# Mutating a nanobody against an Actinomycetes protein

The target was an unannotated protein from an Actinomycetes bacterium.

Target sequence: MIDMDAPQVAMQRGKELSEKLRAVNGVVEVRGKGLLLAAELKPELDAKKIASQLLDQGLIVNGVTSHALRLAPPLTVSSAEIDEAISIIKQVVQ

Starting nanobody, numbered sequentially along the chain: DVQLVESGGGLVQAGGSLRVSCAASGRTSSILAMGWFRQAPGKEREFVAAIIWGGGITYYADSVKGRFTISRDSAKNTVYLQMNSLKPEDTAVYYCAAITPKTGIDVRFESSYDYWGQGTQVTVSS

A model of the two together, with the target as the first chain:
């Protein structure tokens, strides 16, 4: 069950994730609110292929369009988990 | 809710083989992935192997690659860990765990798993 502070923590972690995603070379925009985010990729990148490559590395994301990845980590996600996810995304996308 | 029950643990000599299994029951249609972790006396619980339910993609800790094989029987909602070429350092309680749908998570992290079994003891003697 989500406690009274969960919306504020989700906003904080979502802002952290969004900022780090925008810094990835190959991500052109990040949309969403809280921890419900979509990363728009450069036109030459295939989001469904990239989602498959991320899965090969153990990171589960959805390629919801040919050019966007959807991330919705749990409200309890840590900064360390965000950093690991970003590291894997950089490895595959850049 | 999902319930996980491990079985198949026991005592085996070094170099031997053992298969442990984990049967899932309850709301099993929500399982995204299943995995095995182990905890040796005095050590932290560590990742061993995982399998994605829908596609069957597998992941292994470096210490077990080539010796352990994770597999599934989706009709029985059961995951298996075949352990070959066992070593005394493989001695541990082996825990089955399951991930329910979410994204932005790594299957190798203990925190990604929502449901856990009670564990089964595997002891490898020299």
């Amino acid at each position: 069950m989500i406690d009274m502070d969960a919306p504020q923590v989700a906003m904080q972690r979502g802002k952290e994730l969004s900022e780090k995603l925008r810094a990835v070379n190959g991500v052109v925009e990040v949309r969403g609110k809280g921890l419900l985010l979509a990363a728009e990729l450069k036109p030459e990148l295939d989001a469904k292929k990239i989602a498959s490559q991320l899965l090969d590395q153990g990171l589960i994301v959805n390629g919801v369009t040919s050019h966007a990845l959807r991330l919705a980590p749990p409200l309890t996600v840590s900064s360390a988990e965000i950093d690991e996810a970003i590291s894997i995304i950089k490895q595959v996308v850049q | 809710d999902v319930q996980l029950v491990e079985s198949g643990g026991g005592l085996v000599q070094a170099g031997g083989s053992l298969r442990v299994s984990c049967a899932a029951s309850g709301r099993t249609s929500s399982i995204l992935a299943m995995g095995w972790f182990r905890q040796a006396p005095g050590k932290e619980r560590e990742f061993v192997a995982a399998i994605i339910w829908g596609g069957g993609i597998t992941y292994y800790a470096d210490s077990v690659k080539g010796r352990f094989t994770i597999s599934r029987d989706s009709a029985k909602n059961t995951v298996y860990l075949q352990m070959n070429s066992l070593k005394p350092e493989d001695t541990a309680v082996y825990y089955c765990a399951a991930i329910t749908p979410k994204t932005g998570i790594d299957v190798r992290f203990e925190s990604s798993y929502d449901y856990w079994g009670q564990g089964t003891q595997v002891t490898v003697s020299s």

All structures and binding changes described here were computed predictions, not lab measurements.

## Round 1: I57H and V107N

The I57H, V107N variant was predicted to bind less well than the starting design, which served as the first reference. In that design, binder Ile57 in CDR2 rested against target Leu55. Binder Val107 in CDR3 lay against target Gly58 and Ile60, with a main-chain hydrogen bond to Gly58. The variant could not be placed reliably on the target, so a penalty for making these contacts polar is only an inference.

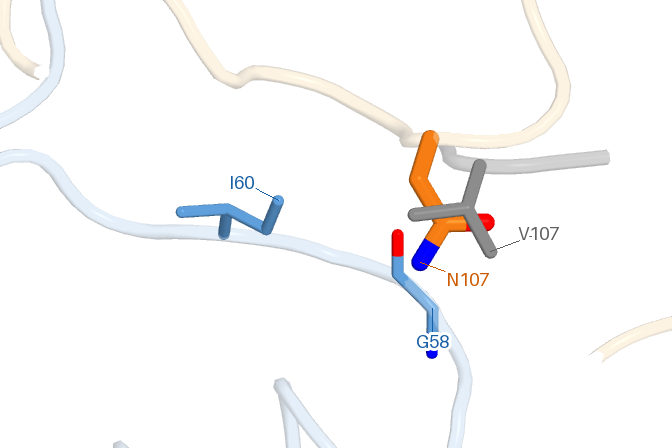
V107N beside target Gly58 and Ile60, with the old side chain in gray, the new one in orange and target residues in blue. Here and below, any dashes link polar atoms that lie close in one sampled model; only those that persist from model to model count as bonds in the text.

## Round 2: Y59N, T103A and S111R

Here's what Y59N, T103A and S111R did to this binder: they lowered its predicted affinity. Each removed a hydrogen-bonding hydroxyl. Binder Tyr59 had bonded to the backbone of target Leu55, Thr103 to the backbone of target Ala72, and Ser111 to target Glu81. Losing those bonds may have hurt, but no dependable pose emerged to show what replaced them.

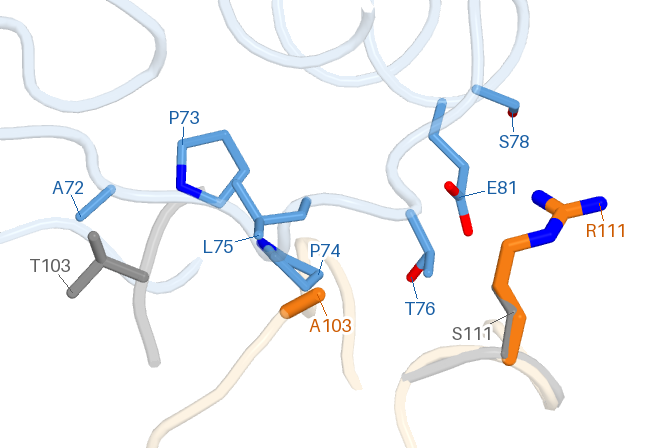
T103A and S111R laid onto the reference pose, near target Ala72, Pro74 and Glu81.

## Round 3: Y59M, G104L and D106E

Our model estimated that Y59M, G104L and D106E together diminished binding. Binder Gly104 had shared a backbone hydrogen bond with target Ile60, a close approach that a larger residue might disturb. Glutamate at binder position 106 kept a negative charge where aspartate had sat near the like-charged target Glu84, and Met59 lacked the tyrosine hydroxyl. With the variant's position uncertain, the cause stayed open.

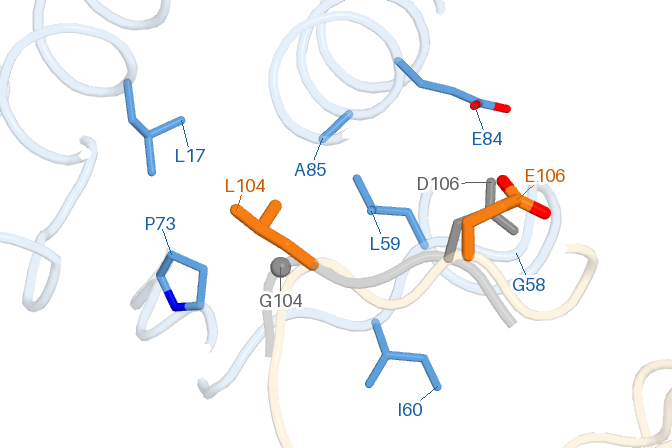
G104L and D106E with target Leu59, Ile60 and Glu84.

## Round 4: T103F and F109R

Carrying T103F and F109R, the binder underperformed the reference in predicted binding. Its small Thr103 had fitted against target Val61 and Asn62, while Phe109 lay along target Glu81 and Glu84. Arginine might seem a natural partner for those acids, but there was no trustworthy pose to support a salt bridge. A bulky ring at 103, unable to hydrogen-bond, was one plausible problem.

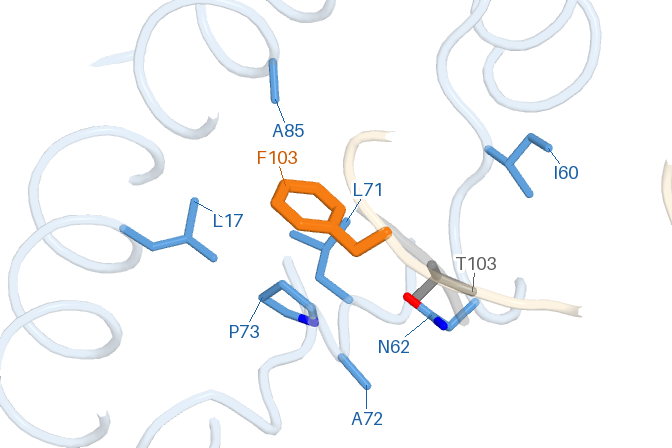
T103F among target Ile60, Asn62, Leu71 and Ala72.

## Round 5: L32W, T103V and G104L

Binding was computed for the L32W, T103V, G104L variant, and the result was a loss relative to the reference. Binder Leu32 in CDR1 and Gly104 had both met target Ile60, so enlarging them may have crowded it. Valine kept the shape of binder Thr103 but gave up its hydroxyl. The new contacts were too uncertain to test either idea.

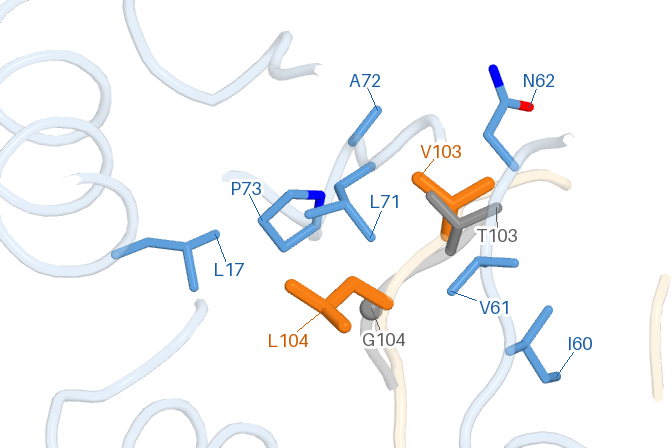
T103V and G104L with target Ile60, Val61, Asn62 and Ala72.

## Round 6: Y59M and R108Y

Together, Y59M and R108Y lowered the expected affinity. The binder's original side chains had hydrogen-bonded to backbone at the end of a target helix, Tyr59 to target Leu55 and Arg108 to target Gln57. Methionine cannot donate such a bond, which may have contributed, although the prediction settled on no clear arrangement.

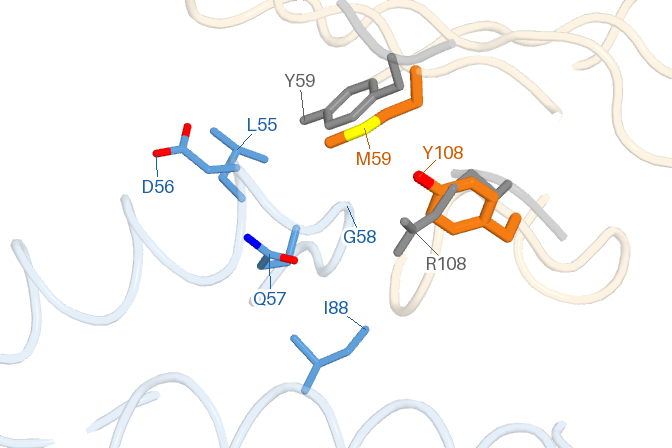
Y59M and R108Y near target Leu55, Gln57, Gly58 and Ile88.

## Round 7: I105K and V107A

By our model's estimate, I105K with V107A weakened binding. Binder Ile105 had nestled against target Ile60 and Pro74, and Val107 against target Gly58 and Ile60. A charge at one position and a shorter side chain at the other probably suited this nonpolar patch poorly. No reliable complex was available to confirm that.

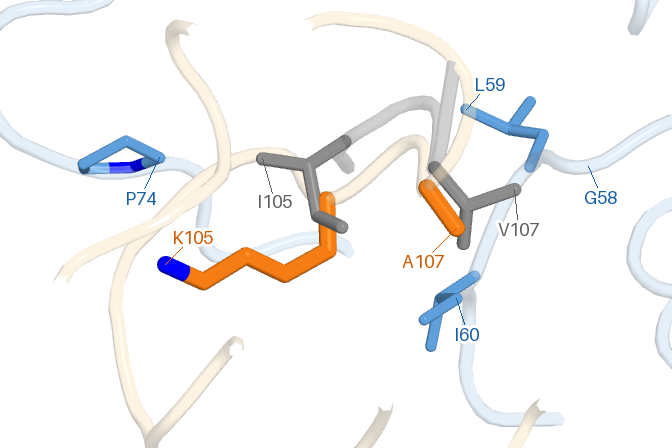
I105K and V107A superimposed on the reference pose, with target Gly58, Ile60 and Pro74.

## Round 8: I105S, V107L and R108N

The binder carrying I105S, V107L and R108N fell short of the reference in modelled binding. This stretch of CDR3 had run alongside target Gln57 to Ile60, held partly by main-chain hydrogen bonds. Serine offers little nonpolar surface, and leucine lacks the beta branching that favors an extended backbone. Either could have loosened the pairing, but the variant's placement was unresolved.

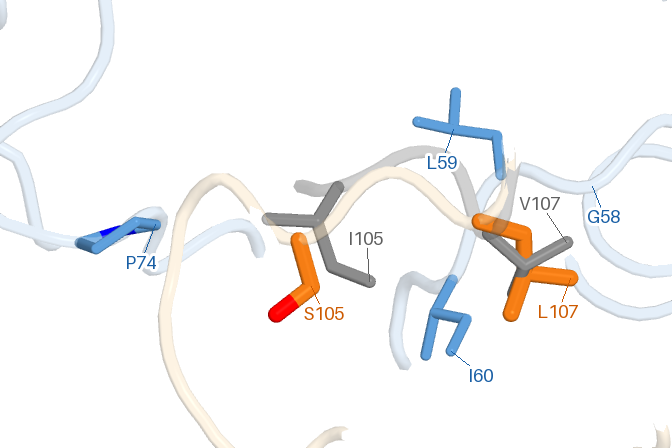
I105S and V107L laid onto the reference pose, beside target Gly58, Leu59, Ile60 and Pro74.

## Round 9: I52V, I57L and F109N

For the I52V, I57L, F109N variant, the computed result was a loss of binding relative to the reference. Binder Ile52 and Ile57 had both leaned on target Leu55, while Phe109 touched the helix bearing target Glu81 and Glu84. Even conservative swaps might have spoiled the fit around Leu55, though without a credible pose no single mutation could be blamed.

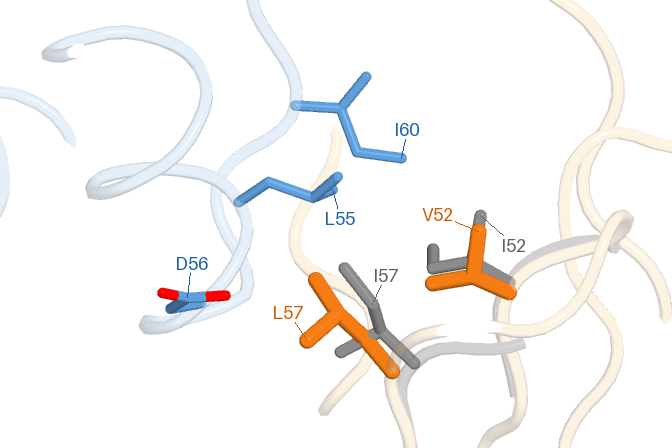
I57L and I52V overlaid on the reference pose, with target Leu55, Asp56 and Ile60.

## Round 10: K102L, I105Y and S111L

Here's what K102L, I105Y and S111L did: they reduced predicted affinity. Binder Lys102 had only grazed target Ile60 and Ala72, Ile105 had sat against target Ile60 and Pro74, and Ser111 had hydrogen-bonded to target Glu81. The leucines replaced polar side chains with greasy ones, but the variant docked too uncertainly for contacts to explain the loss.

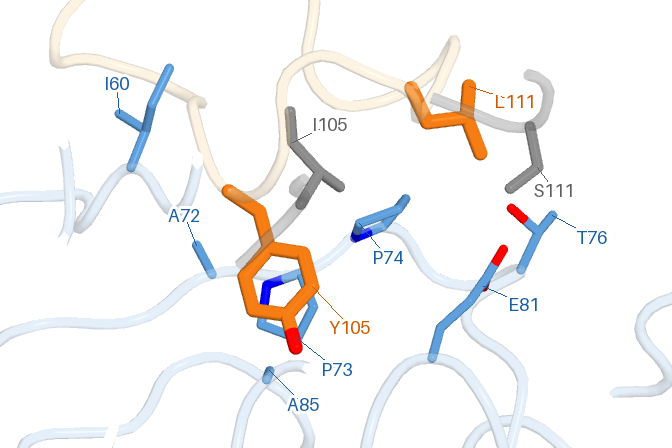
I105Y and S111L with target Ile60, Pro73, Pro74 and Glu81.

## Round 11: I57L and Y59I

Our model estimated that I57L and Y59I diminished binding, so the starting design remained the reference. Both mutations altered CDR2 where it had met target Leu55. Isoleucine has neither the reach nor the hydroxyl with which binder Tyr59 bonded to that residue's backbone. This was a plausible cost, though the new geometry could not be established.

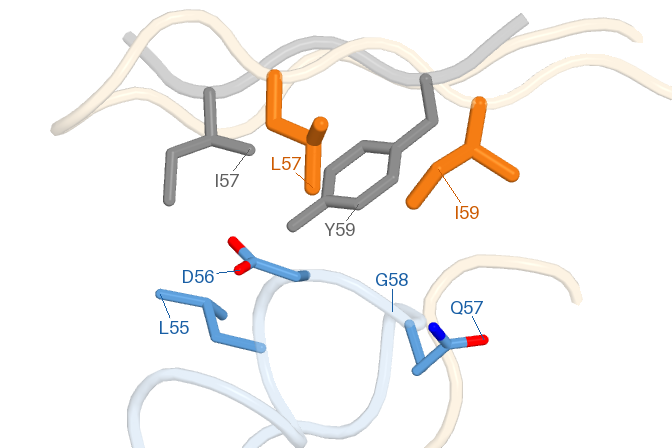
Y59I and I57L alongside target Leu55, Asp56, Gln57 and Gly58.

## Round 12: I105Y, D106L and R108W

With I105Y, D106L and R108W, the binder far outperformed the reference in predicted binding. All three mutations were carried forward into a new reference.

Binder Tyr105 kept the main-chain bond to target Ile60 and lay against target Pro73 and Pro74, a common pairing of aromatic and proline rings. Binder Leu106 removed the negative charge near target Glu84 and instead made close contact with that residue and target Leu59. Binder Trp108 gave up arginine's bond to the target Gln57 backbone, but spread across target Gln57, Gly58, Glu84 and Ile88 and hydrogen-bonded to Glu84.

Nearby, binder Ile99 reached target Ile60, while Thr103 met target Leu71 and traded its side-chain bond to the target Ala72 backbone for one to Asn62. Relieved repulsion and broader packing probably both helped, but no mutation was tested alone. I105Y had also been part of the loss in round 10, a reminder that a group's result is not a verdict on each member.

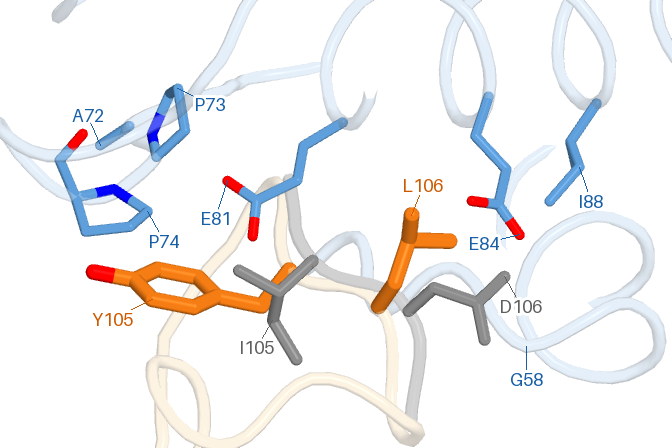
I105Y and D106L with target Pro73, Pro74, Glu84 and Ile88.

## Round 13: T103I and G104F

Binding was modelled for the T103I, G104F variant, and the result was a loss against the new reference. Binder Thr103 had hydrogen-bonded to the backbones of target Asn62, Arg70 and Ala72, whereas isoleucine managed only a main-chain bond to Asn62. Binder Phe104 found hydrophobic neighbors, including target Leu59, Val61 and Leu71, but lost the backbone bond to target Ile60. Binder Tyr105 also left the target prolines. The added packing apparently did not repay what it displaced.

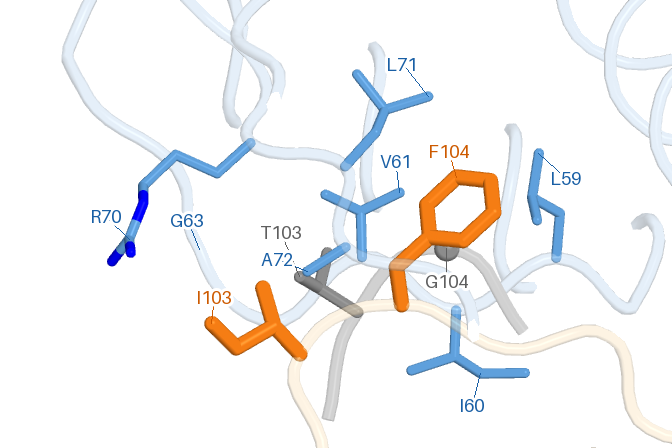
T103I and G104F among target Leu59, Ile60, Val61, Arg70, Leu71 and Ala72.

## Round 14: K102E, T103P and Y105I

In combination, K102E, T103P and Y105I lowered predicted affinity sharply. Binder Glu102 gained contact with target Asn62 and Ala72, and Ile105 still met the target prolines. But binder Pro103, with neither a hydroxyl nor a backbone NH, only brushed the target, and Gly104 lost its bond to target Ile60. Disruption of this part of CDR3 seems the likeliest cause, and new bonds from binder Tyr59 to target Asp56 and Gln57 did not offset the loss.

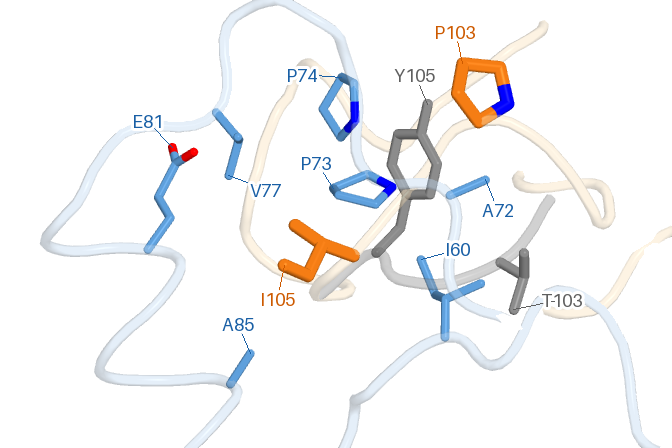
Y105I and T103P near target Ile60, Ala72, Pro73 and Pro74.

## Round 15: V107I and F109N

Our model estimated that V107I and F109N greatly boosted binding, and this variant became the reference. Binder Ile107 kept the main-chain bond and packing with target Gly58, though it no longer leaned on target Ile60. Where binder Phe109 had simply rested against target Glu81, asparagine formed a hydrogen bond.

An amide plausibly suits that acidic surface better than a phenyl ring, but these modest contact changes do not fully explain so large a gain. F109N had also appeared in round 9's loss, with different partners and an earlier CDR3, so its own share is unknown.

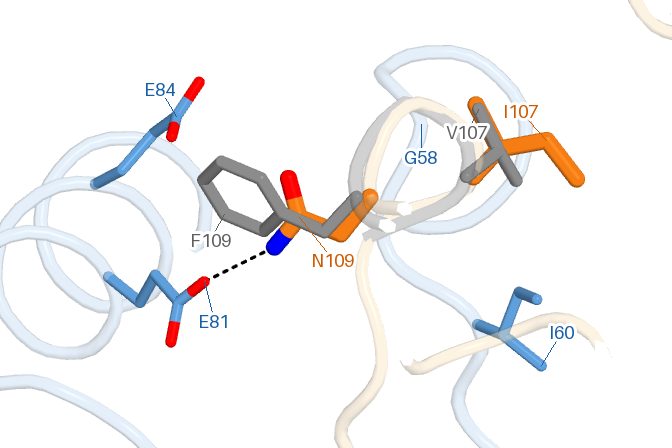
V107I and F109N with target Gly58, Ile60, Glu81 and Glu84.

## Round 16: P101N and T103F

Carrying P101N and T103F, the binder fell far below the reference in predicted binding. Its Pro101 had only skimmed target Asn62, and asparagine found no lasting partner. Binder Phe103 touched target Asn62 and Ala72 but made none of threonine's hydrogen bonds. The bonds from binder Gly104 to target Ile60 and from Tyr59 to target Leu55 also disappeared. The ring may have been too large for the site, and removing proline may have loosened the loop.

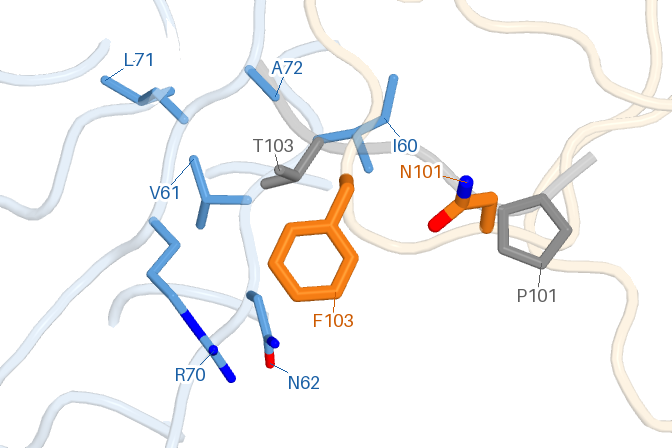
T103F and P101N beside target Val61, Asn62, Arg70 and Ala72.

## Round 17: I52F, Y105I and I107V

For the I52F, Y105I, I107V variant, the computed result was a large loss of binding. Binder Phe52 kept contact with target Leu55 and added Ile60, while positions 105 and 107 returned to their starting residues and contacts. Binder Ile99 left target Ile60, and Thr103 traded its bonds to target Asn62 and Arg70 for its earlier one to Ala72. This partly reversed round 12, suggesting that Tyr105 helped seat the loop, although the other mutations could also have been responsible.

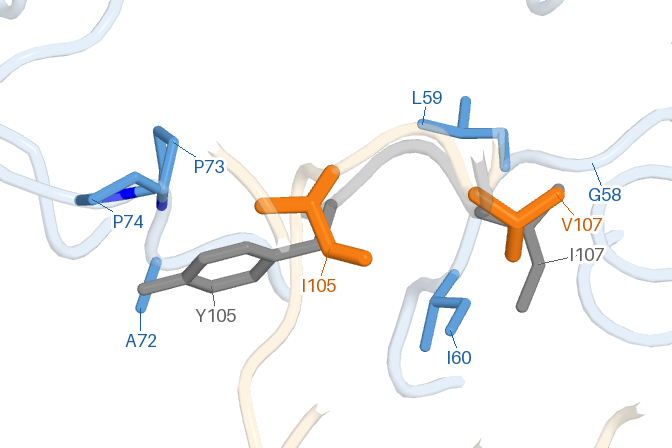
Y105I and I107V with target Gly58, Ile60, Pro73 and Pro74.

## Round 18: Y59V and S111H

Here's what Y59V and S111H did: they cut the expected affinity steeply. Binder His111 settled against target Pro74 and Thr76, where serine had made only glancing contact with the proline. However, Val59 lost tyrosine's hold on target Leu55 and Gly58, binder Ile57 slid from target Leu55 to Asp56, and Thr103 lost its bond to target Asn62. Losing the CDR2 anchor probably outweighed the added contact, though histidine may itself have shifted CDR3.

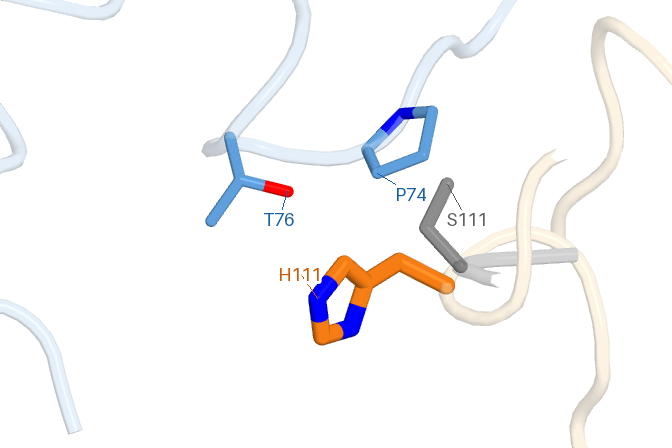
S111H next to target Pro74 and Thr76.

## The resulting design

The best design came from round 15. It carried I105Y, D106L, V107I, R108W and F109N, all in CDR3, and was predicted to bind far better than the start, with a confidently modelled interface.

Final sequence: DVQLVESGGGLVQAGGSLRVSCAASGRTSSILAMGWFRQAPGKEREFVAAIIWGGGITYYADSVKGRFTISRDSAKNTVYLQMNSLKPEDTAVYYCAAITPKTGYLIWNESSYDYWGQGTQVTVSS

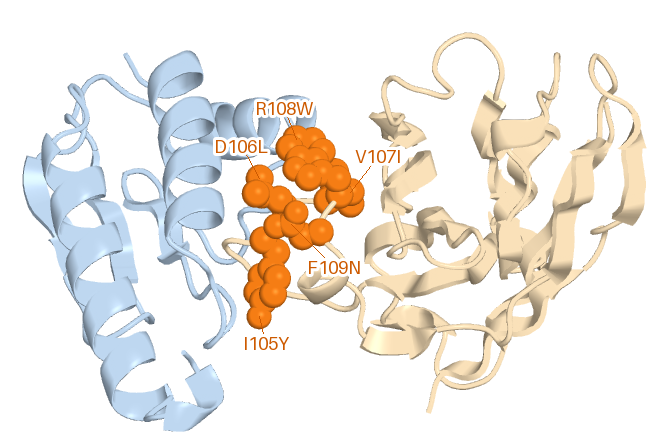
The whole final complex, with the target in pale blue, the binder in pale orange and side chains that differ from the start as orange spheres.

## What this target wants from a binder

The predictions favor a CDR3 that pairs its backbone with the target's Gly58 to Asn62 loop. Binder position 103 appears to need threonine's small, hydrogen-bonding side chain, and 104 the compactness of glycine. Beyond them, the favored combination is an aromatic ring at 105 against the target prolines, an uncharged leucine at 106 near target Glu84, a beta-branched isoleucine at 107, a broad tryptophan at 108 reaching target Glu84 and Ile88, and an amide at 109 for target Glu81.

Around this core, the predictions favor aliphatic side chains at binder 32 and 99 against target Ile60, and at 52 and 57 against target Leu55, with Tyr59 bonding to the Leu55 backbone.

They argue against bulk or proline at binder 103, bulk at 104, a negative charge near target Glu84, and giving up hydrogen bonds to the target backbone for extra packing. Every variant that replaced binder Tyr59, Thr103 or Gly104 fared worse, though always alongside other mutations, so these preferences are inferred from combinations.